Q: A lysine sits among hydrophobic side chains on a helix of the target, the LexA repressor from Planctomycetaceae. How does this antibody Fv meet it?

Target: MKRLTEKQKSILSFIRVYIAKMGYSPTVREIGNAFGMRSTNGVSDHLKALERKGRLKRIETMPRGIELVEVPLKLRFCGVVE

Starting antibody: VH: QVQLVQSGAEVKKPGASVKVSCKASGYNITSYDTNWMRQAPGQGLEWMGWINLFINLKKYADKFQGRVTFTLDTSISTAYMELSRLRSDDTAVYYCARSSKPYPILDYWGQGTLVTVSS VL: DVVMTQSPLSLPVTLGQPASISCRSSQSLVDSNGNNKLHWYLQKPGQSPQLLIYKGSNRASGVPDRFSGSGSGTDFTLKISRVEAEDVGVYYCMQHSQYPYTFGQGTKLEIK

Predicted starting complex, target first:
Amino acid sequence: MKRLTEKQKSILSFIRVYIAKMGYSPTVREIGNAFGMRSTNGVSDHLKALERKGRLKRIETMPRGIELVEVPLKLRFCGVVE
Amino acid sequence: QVQLVQSGAEVKKPGASVKVSCKASGYNITSYDTNWMRQAPGQGLEWMGWINLFINLKKYADKFQGRVTFTLDTSISTAYMELSRLRSDDTAVYYCARSSKPYPILDYWGQGTLVTVSS
Amino acid sequence: DVVMTQSPLSLPVTLGQPASISCRSSQSLVDSNGNNKLHWYLQKPGQSPQLLIYKGSNRASGVPDRFSGSGSGTDFTLKISRVEAEDVGVYYCMQHSQYPYTFGQGTKLEIK
Repeated sequence: MKRLTEKQKSILSFIRVYIAKMGYSPTVREIGNAFGMRSTNGVSDHLKALERKGRLKRIETMPRGIELVEVPLKLRFCGVVE
Repeated sequence: QVQLVQSGAEVKKPGASVKVSCKASGYNITSYDTNWMRQAPGQGLEWMGWINLFINLKKYADKFQGRVTFTLDTSISTAYMELSRLRSDDTAVYYCARSSKPYPILDYWGQGTLVTVSS
Repeated sequence: DVVMTQSPLSLPVTLGQPASISCRSSQSLVDSNGNNKLHWYLQKPGQSPQLLIYKGSNRASGVPDRFSGSGSGTDFTLKISRVEAEDVGVYYCMQHSQYPYTFGQGTKLEIK
């Protein structure tokens, strides 16, 4: 499992909580707004890095096409894995 | 010790607004959802919505959309619910409660705030 | 909206006797991980609600073991093995499977 940057940890945590609360993934724009990133290319680069590191899967043609890769230890605590 | 302390009872006329405060202690208010419920006299509980600063979103139940606003002041660990264009059927006890993210288990509740709307 | 139907709405019980409260949802509340998105709350007279059972069957901290929750999907039951005076109040089930979150109508437990 590849090491994540602090920014990438924060983005992943945001996505995890967002999906849990809303029932669907955030858009690239919504992630950008949350992290003060003006360019969607910058957000997409982080998402590509997270995908390359095996932490999520992405269907780029879908606005809400982010899917998290399951945590190795199942969510047996019935809460958000942080 | 986790505690939620709400502002005192209010009496309002129809058409007015009310702002109820909910002061949190014993935890970081930005790490949990704050949920709002109400209970009309002699009636059951009704969920109004939640605010979550971690994802910077608010969710309002559809029936309150356009009349309710949730805010947080993190500097004083206080959540607010403002309900506008009050009607007599808005008379209720209003509750705040926290829940863990993302599972809305409402483990600590405020003591309630009676809002009476009458002519 | 997901409708939560409790029965009975009024439950007079003799001290020391068992009590059973039913909660039925208009849609399944179980998620893909097997968790039931349903919780039970007790509102004692003059108090705010308090968490009693979470995820259908788990007792909250400090809740006596005479309280138990069971069921899955659409049908849930709260049982009290021996009712005590302090159990008086209104019991609510709550779902969070869909927005808006909804509560049952409440079951008022009284000592007869």

A: That is target Lys21, numbering sequentially along each chain. It forms a salt bridge with heavy-chain Asp33, lies against heavy-chain Trp50 and Ile55, and hydrogen-bonds through its backbone to light-chain Tyr99. Heavy-chain Phe54, Leu57, Lys101 and Pro102 cover the helix around it. All structures and binding outcomes here come from computation, not experiment.

Q: With the starting design as the reference, what do light-chain Tyr99Phe and Tyr101Asn do?

A: Together they are expected to reduce affinity. Phenylalanine lacks the hydroxyl that light-chain Tyr99 offers the backbone of target Lys21, while light-chain Tyr101 only grazes that lysine. Losing the hydrogen bond is a plausible cause, but the design cannot be placed reliably, and neither mutation is tested alone.

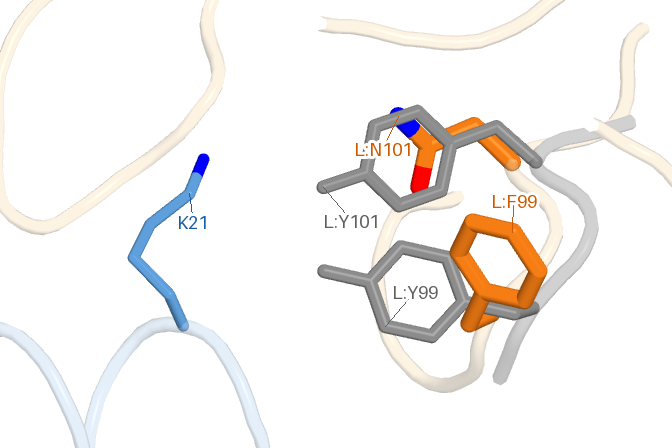
Light-chain Tyr99Phe and Tyr101Asn are overlaid on the earlier pose by target Lys21, with old side chains gray, new ones orange and target residues blue. Here and below, any dashes link polar atoms that lie close in one sampled model; some don't hold up in repeat predictions, and the text doesn't count them.

Q: What about heavy-chain Asn52Ser with Tyr103Glu?

A: This pair is expected to enhance affinity. Heavy-chain Asn52 brushes target Val17 and Lys21, and serine brushes only the lysine. Heavy-chain Tyr103 just reaches target Cys78, while glutamate finds no lasting partner. These contacts do not explain the gain. Both mutations carry forward in the new reference.

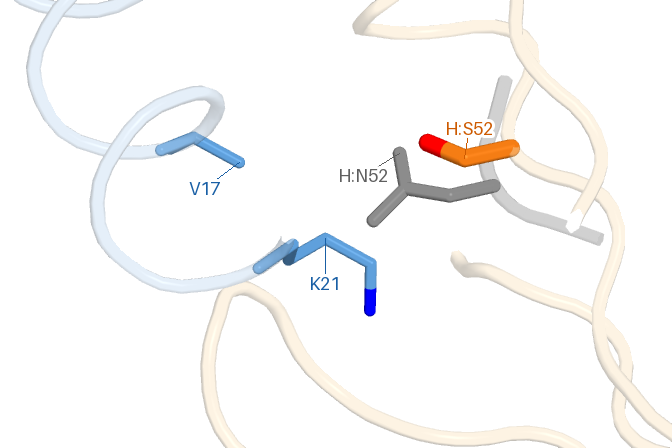
Heavy-chain Asn52Ser is shown with target Val17 and Lys21.

Q: How do heavy-chain Phe54Val and Ile55Val fare?

A: They are expected to reduce affinity sharply. In the reference, heavy-chain Phe54 covers target Ser13, Phe14 and Val17, and heavy-chain Ile55 nestles among target Phe14, Val17, Tyr18 and Lys21. No dependable binding arrangement emerges with the valines. Shrinking both side chains probably leaves this largely hydrophobic face poorly covered.

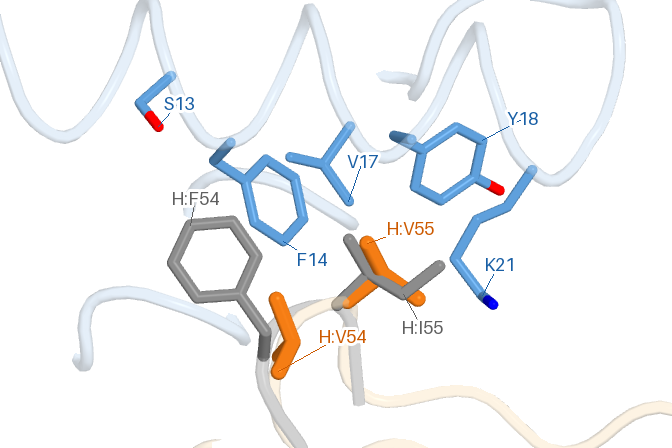
Heavy-chain Phe54Val and Ile55Val appear with target Ser13, Phe14, Val17, Tyr18 and Lys21.

Q: And heavy-chain Phe54Leu alone?

A: Leucine is expected to reduce affinity. It keeps target Val17 but gives up Ser13 and Phe14, and heavy-chain Lys101 also loses its contact with that valine. Being hydrophobic seems insufficient here, perhaps because leucine cannot span the helix as the flat ring does.

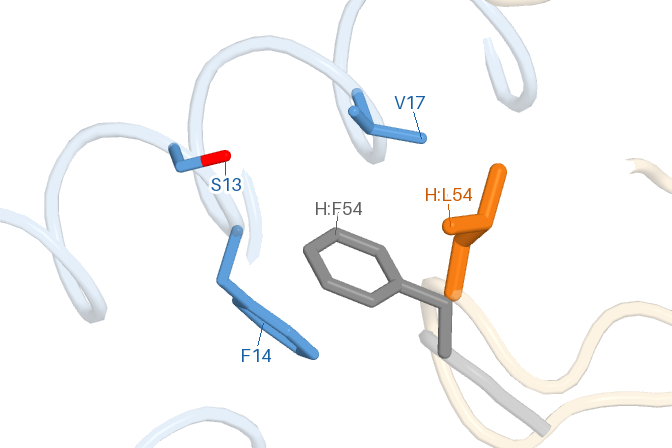
Heavy-chain Phe54Leu is drawn beside target Ser13, Phe14 and Val17.

Q: What happens with heavy-chain Ser31Asp and Asp33Ala?

A: A large reduction in affinity is expected. Alanine removes the salt bridge from heavy-chain Asp33 to target Lys21, whereas heavy-chain Ser31 has no stable contact to lose. The design's placement is uncertain. The missing bridge is the likelier cause, and a new carboxylate two positions away apparently cannot replace it.

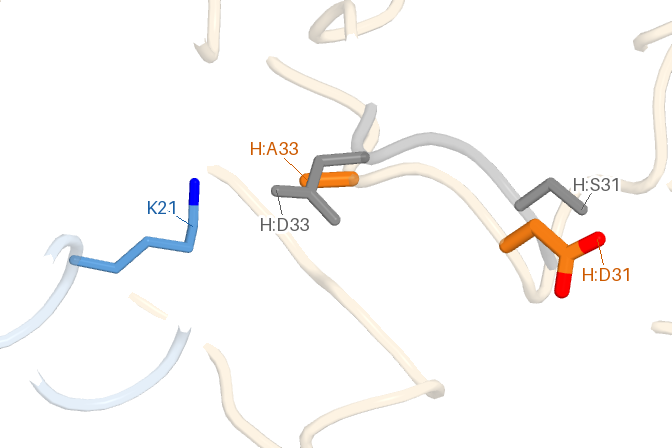
Heavy-chain Ser31Asp and Asp33Ala are overlaid on the earlier pose with target Lys21.

Q: What does heavy-chain Tyr32His do?

A: It is expected to leave affinity about the same. Neither ring engages the target consistently in this pose, which may be why the exchange matters little. The reference keeps its tyrosine.

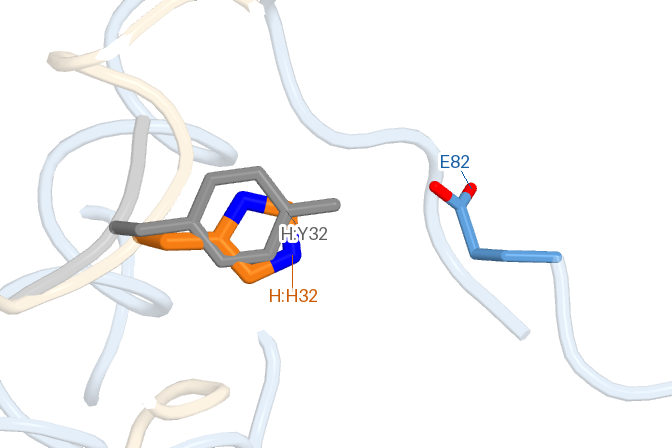
Heavy-chain Tyr32His is shown with target Glu82.

Q: And heavy-chain Trp50Asp?

A: That mutation is expected to reduce affinity. The tryptophan rests against target Lys21 and Met22, while aspartate forms a salt bridge with the lysine, and the antibody moves. Heavy-chain Leu57 loses target Tyr18, heavy-chain Pro102 trades target Ala20 for Arg16, and heavy-chain Asp33 gains packing against the lysine. Light-chain Tyr99 still hydrogen-bonds to that lysine, but no longer to its backbone. An extra charge pair seems a poor exchange for the broad indole surface.

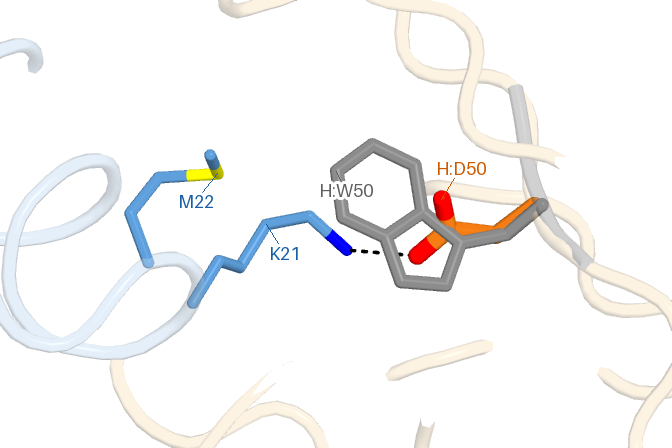
Heavy-chain Trp50Asp appears beside target Lys21 and Met22.

Q: What comes of heavy-chain Phe54Thr with Ser100His?

A: This design is expected to reduce affinity greatly. Of the ring's target partners, threonine retains only Val17. The antibody repositions, and heavy-chain Lys101 loses that valine. Neither serine nor histidine at heavy-chain 100 holds a target contact. Lost ring packing probably contributes, though an indirect effect of histidine cannot be excluded.

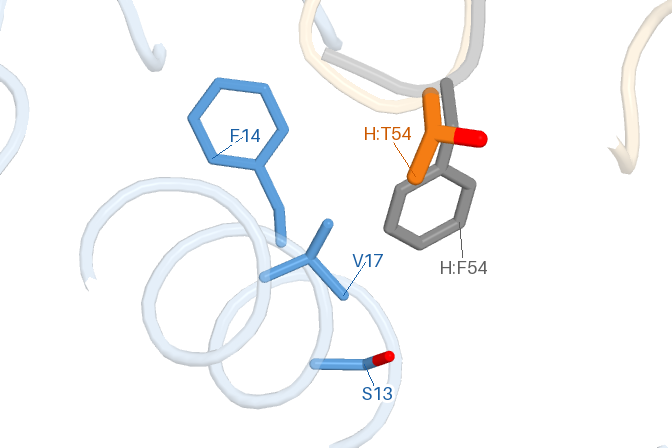
Heavy-chain Phe54Thr is drawn with target Ser13, Phe14 and Val17.

Q: How about heavy-chain Phe54Glu?

A: Glutamate is expected to reduce affinity. Like leucine, it touches target Val17 but not Ser13 or Phe14, and the contact from heavy-chain Lys101 to that valine disappears. Similar losses with a charged and a nonpolar side chain suggest that the missing ring matters more than the charge.

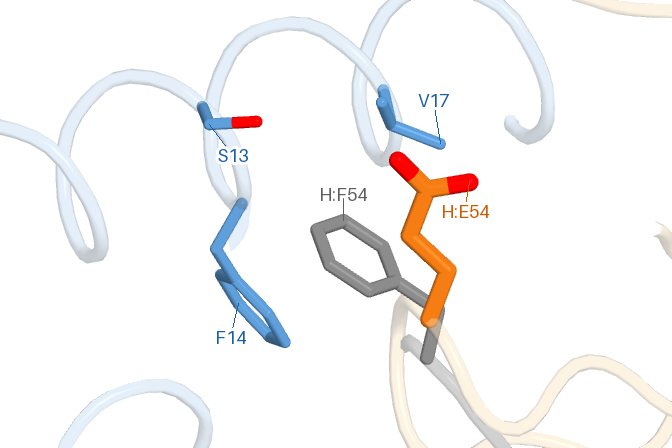
Heavy-chain Phe54Glu is shown by target Ser13, Phe14 and Val17.

Q: What follows from heavy-chain Ile55Phe?

A: It is expected to reduce affinity substantially. The isoleucine fits among target Phe14, Val17, Tyr18 and Lys21, but with phenylalanine the antibody has no trustworthy placement, so its new contacts are unknown. The ring may be too bulky or the wrong shape for a space that suits a branched side chain.

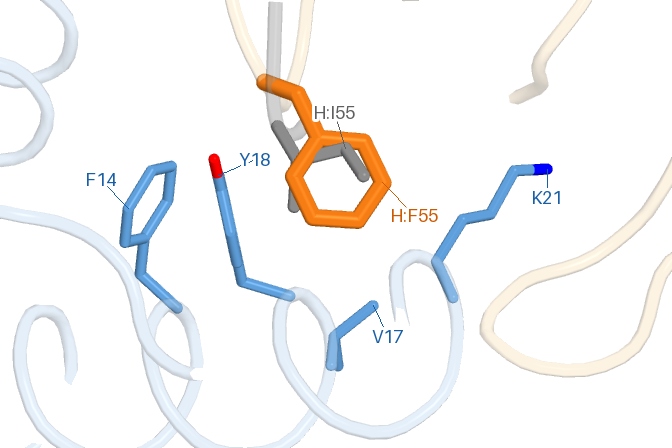
Heavy-chain Ile55Phe is shown with target Phe14, Val17, Tyr18 and Lys21.

Q: What if heavy-chain Ser31Asp accompanies Phe54Glu?

A: Reduced affinity is again expected. In an altered pose, the glutamate hydrogen-bonds to target Ser13 and lies against Val17, but lacks the ring's contact with target Phe14. Heavy-chain Asp31, like the serine, finds no regular partner, and heavy-chain Lys101 again loses target Val17. The new hydrogen bond apparently does not repay the lost packing.

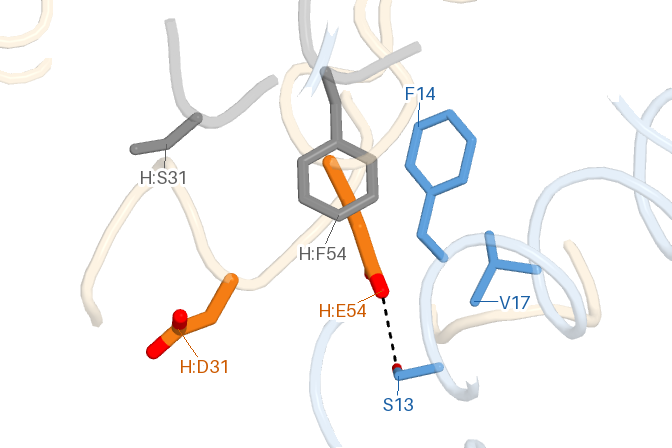
Heavy-chain Ser31Asp and Phe54Glu appear with target Ser13, Phe14 and Val17.

Q: How does light-chain Asn33Lys fare?

A: Little change in affinity is expected. The asparagine only skims target Arg76, and lysine settles against nothing on the target. There seems to be little to lose at this edge of the interface, and the reference stays as it is.

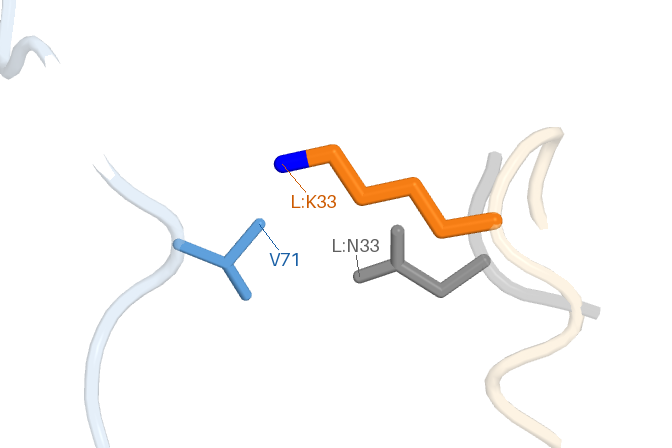
Light-chain Asn33Lys is shown with target Val71, with the earlier antibody overlaid on the new pose.

Q: And heavy-chain Ser31Arg with Phe54Tyr?

A: The pair is expected to reduce affinity. Tyrosine preserves the ring's packing against target Phe14 and Val17 and now hydrogen-bonds to target Ser13, while the antibody shifts. Arginine, like the serine it replaces, makes no persistent contact. The added hydroxyl might disturb the fit, but the contacts offer no clear explanation, and either mutation could be responsible.

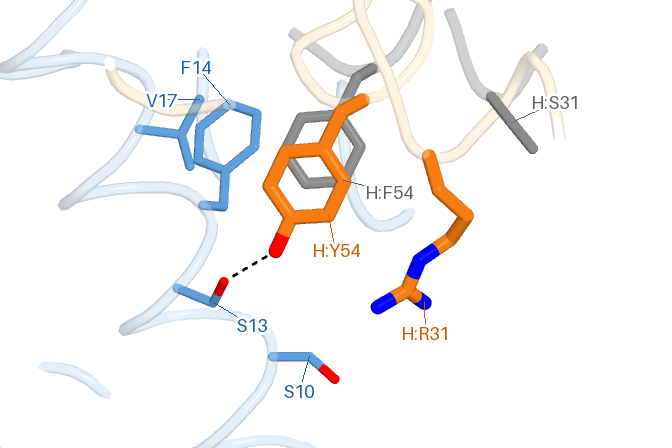
Heavy-chain Ser31Arg and Phe54Tyr are drawn with target Ser10, Ser13, Phe14 and Val17.

Q: What does light-chain Asn33Trp do?

A: Affinity is expected to stay roughly level. In place of asparagine's glancing contact with target Arg76, tryptophan lies against target Glu70 and Val71. This peripheral packing may be too exposed to add much, and the mutation is not kept.

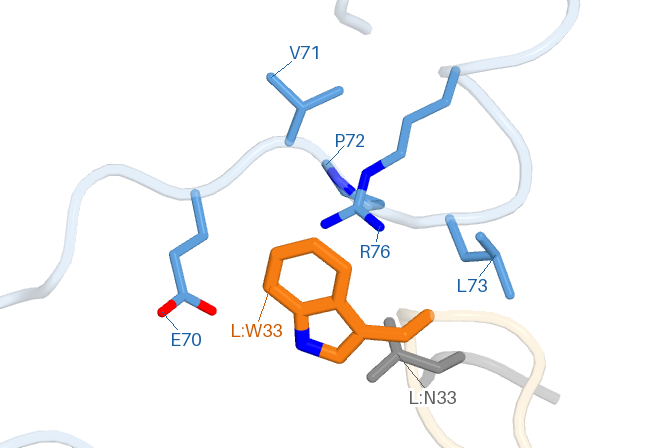
Light-chain Asn33Trp appears with target Glu70, Val71, Pro72, Leu73 and Arg76.

Q: What about light-chain Asn33Tyr?

A: This too is expected to leave affinity essentially unchanged. Tyrosine rests on target Leu73, where asparagine only brushes target Arg76. With lysine, tryptophan and tyrosine all making little difference, the position looks tolerant. The reference retains asparagine.

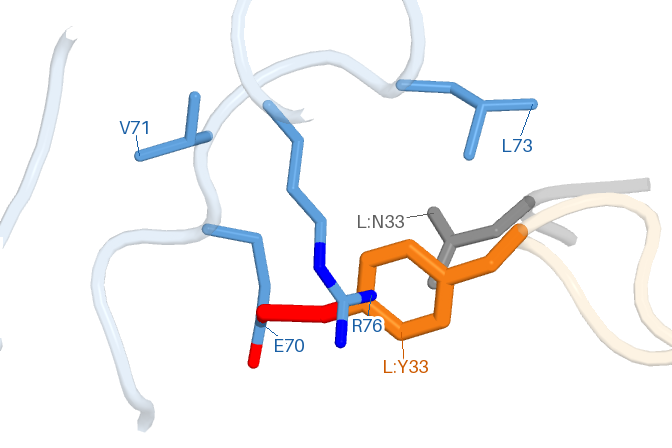
Light-chain Asn33Tyr is shown with target Glu70, Val71, Leu73 and Arg76.

Q: What happens with heavy-chain Lys101Leu?

A: It is expected to enhance affinity greatly. The original lysine lies against target Val17, whereas leucine reaches both target Val17 and Lys21 as the antibody shifts. A nonpolar side chain probably suits the valine and the hydrocarbon stem of the target lysine, and removing a positive charge near that lysine may also ease repulsion. This design becomes the reference.

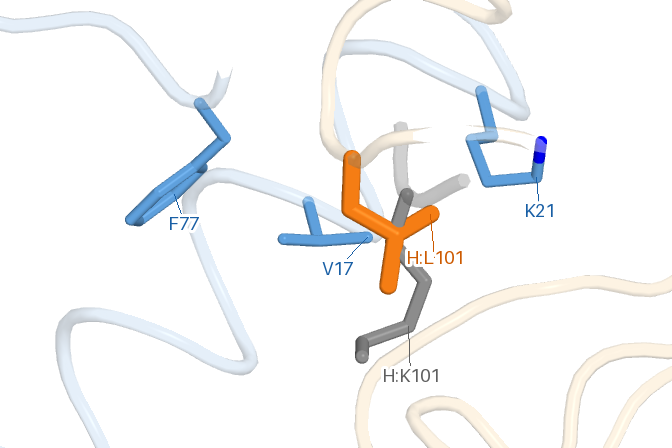
Heavy-chain Lys101Leu is drawn with target Val17, Lys21 and Phe77.

Q: Which design comes out best overall?

A: The one carrying heavy-chain Asn52Ser, Lys101Leu and Tyr103Glu, with the light chain unchanged. Together these mutations are expected to enhance affinity greatly over the start, though confidence in the predicted interface is only moderate.

Final antibody: VH: QVQLVQSGAEVKKPGASVKVSCKASGYNITSYDTNWMRQAPGQGLEWMGWISLFINLKKYADKFQGRVTFTLDTSISTAYMELSRLRSDDTAVYYCARSSLPEPILDYWGQGTLVTVSS VL: DVVMTQSPLSLPVTLGQPASISCRSSQSLVDSNGNNKLHWYLQKPGQSPQLLIYKGSNRASGVPDRFSGSGSGTDFTLKISRVEAEDVGVYYCMQHSQYPYTFGQGTKLEIK

In its pose, heavy-chain Ser31 and Tyr32 now reach target Val80, and the tyrosine also hydrogen-bonds to that residue's backbone and lies against target Gly79. Heavy-chain Pro102 meets target Val17, Ala20 and Phe77. Heavy-chain Phe54 keeps target Ser13 and Val17, leaving target Phe14 to heavy-chain Ile55.

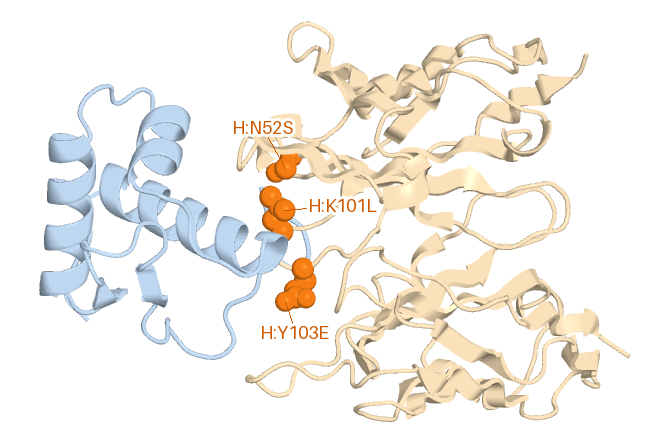
The whole final complex shows the target in pale blue and the antibody in pale orange, with side chains that differ from the start as orange spheres.

Q: So what does this target want from a binder?

A: The predictions favor close hydrophobic cover of the target helix from Ser13 to Met22, with specific polar partners for target Lys21: a carboxylate at heavy-chain 33 and probably the hydroxyl of light-chain Tyr99. Both polar roles are inferred from paired mutations. Around them, the favored heavy-chain side chains are a broad tryptophan at 50, phenylalanine at 54, isoleucine at 55 and leucine in place of lysine at 101. Heavy-chain Leu57 and Pro102 complete the cover, though no design varies them.

The predictions disfavor smaller or charged replacements at heavy-chain 54, a bulky ring at heavy-chain 55, and trading the packing of heavy-chain Trp50 for another salt bridge. Extra contacts at the rim, as at light-chain 33, are expected to add little.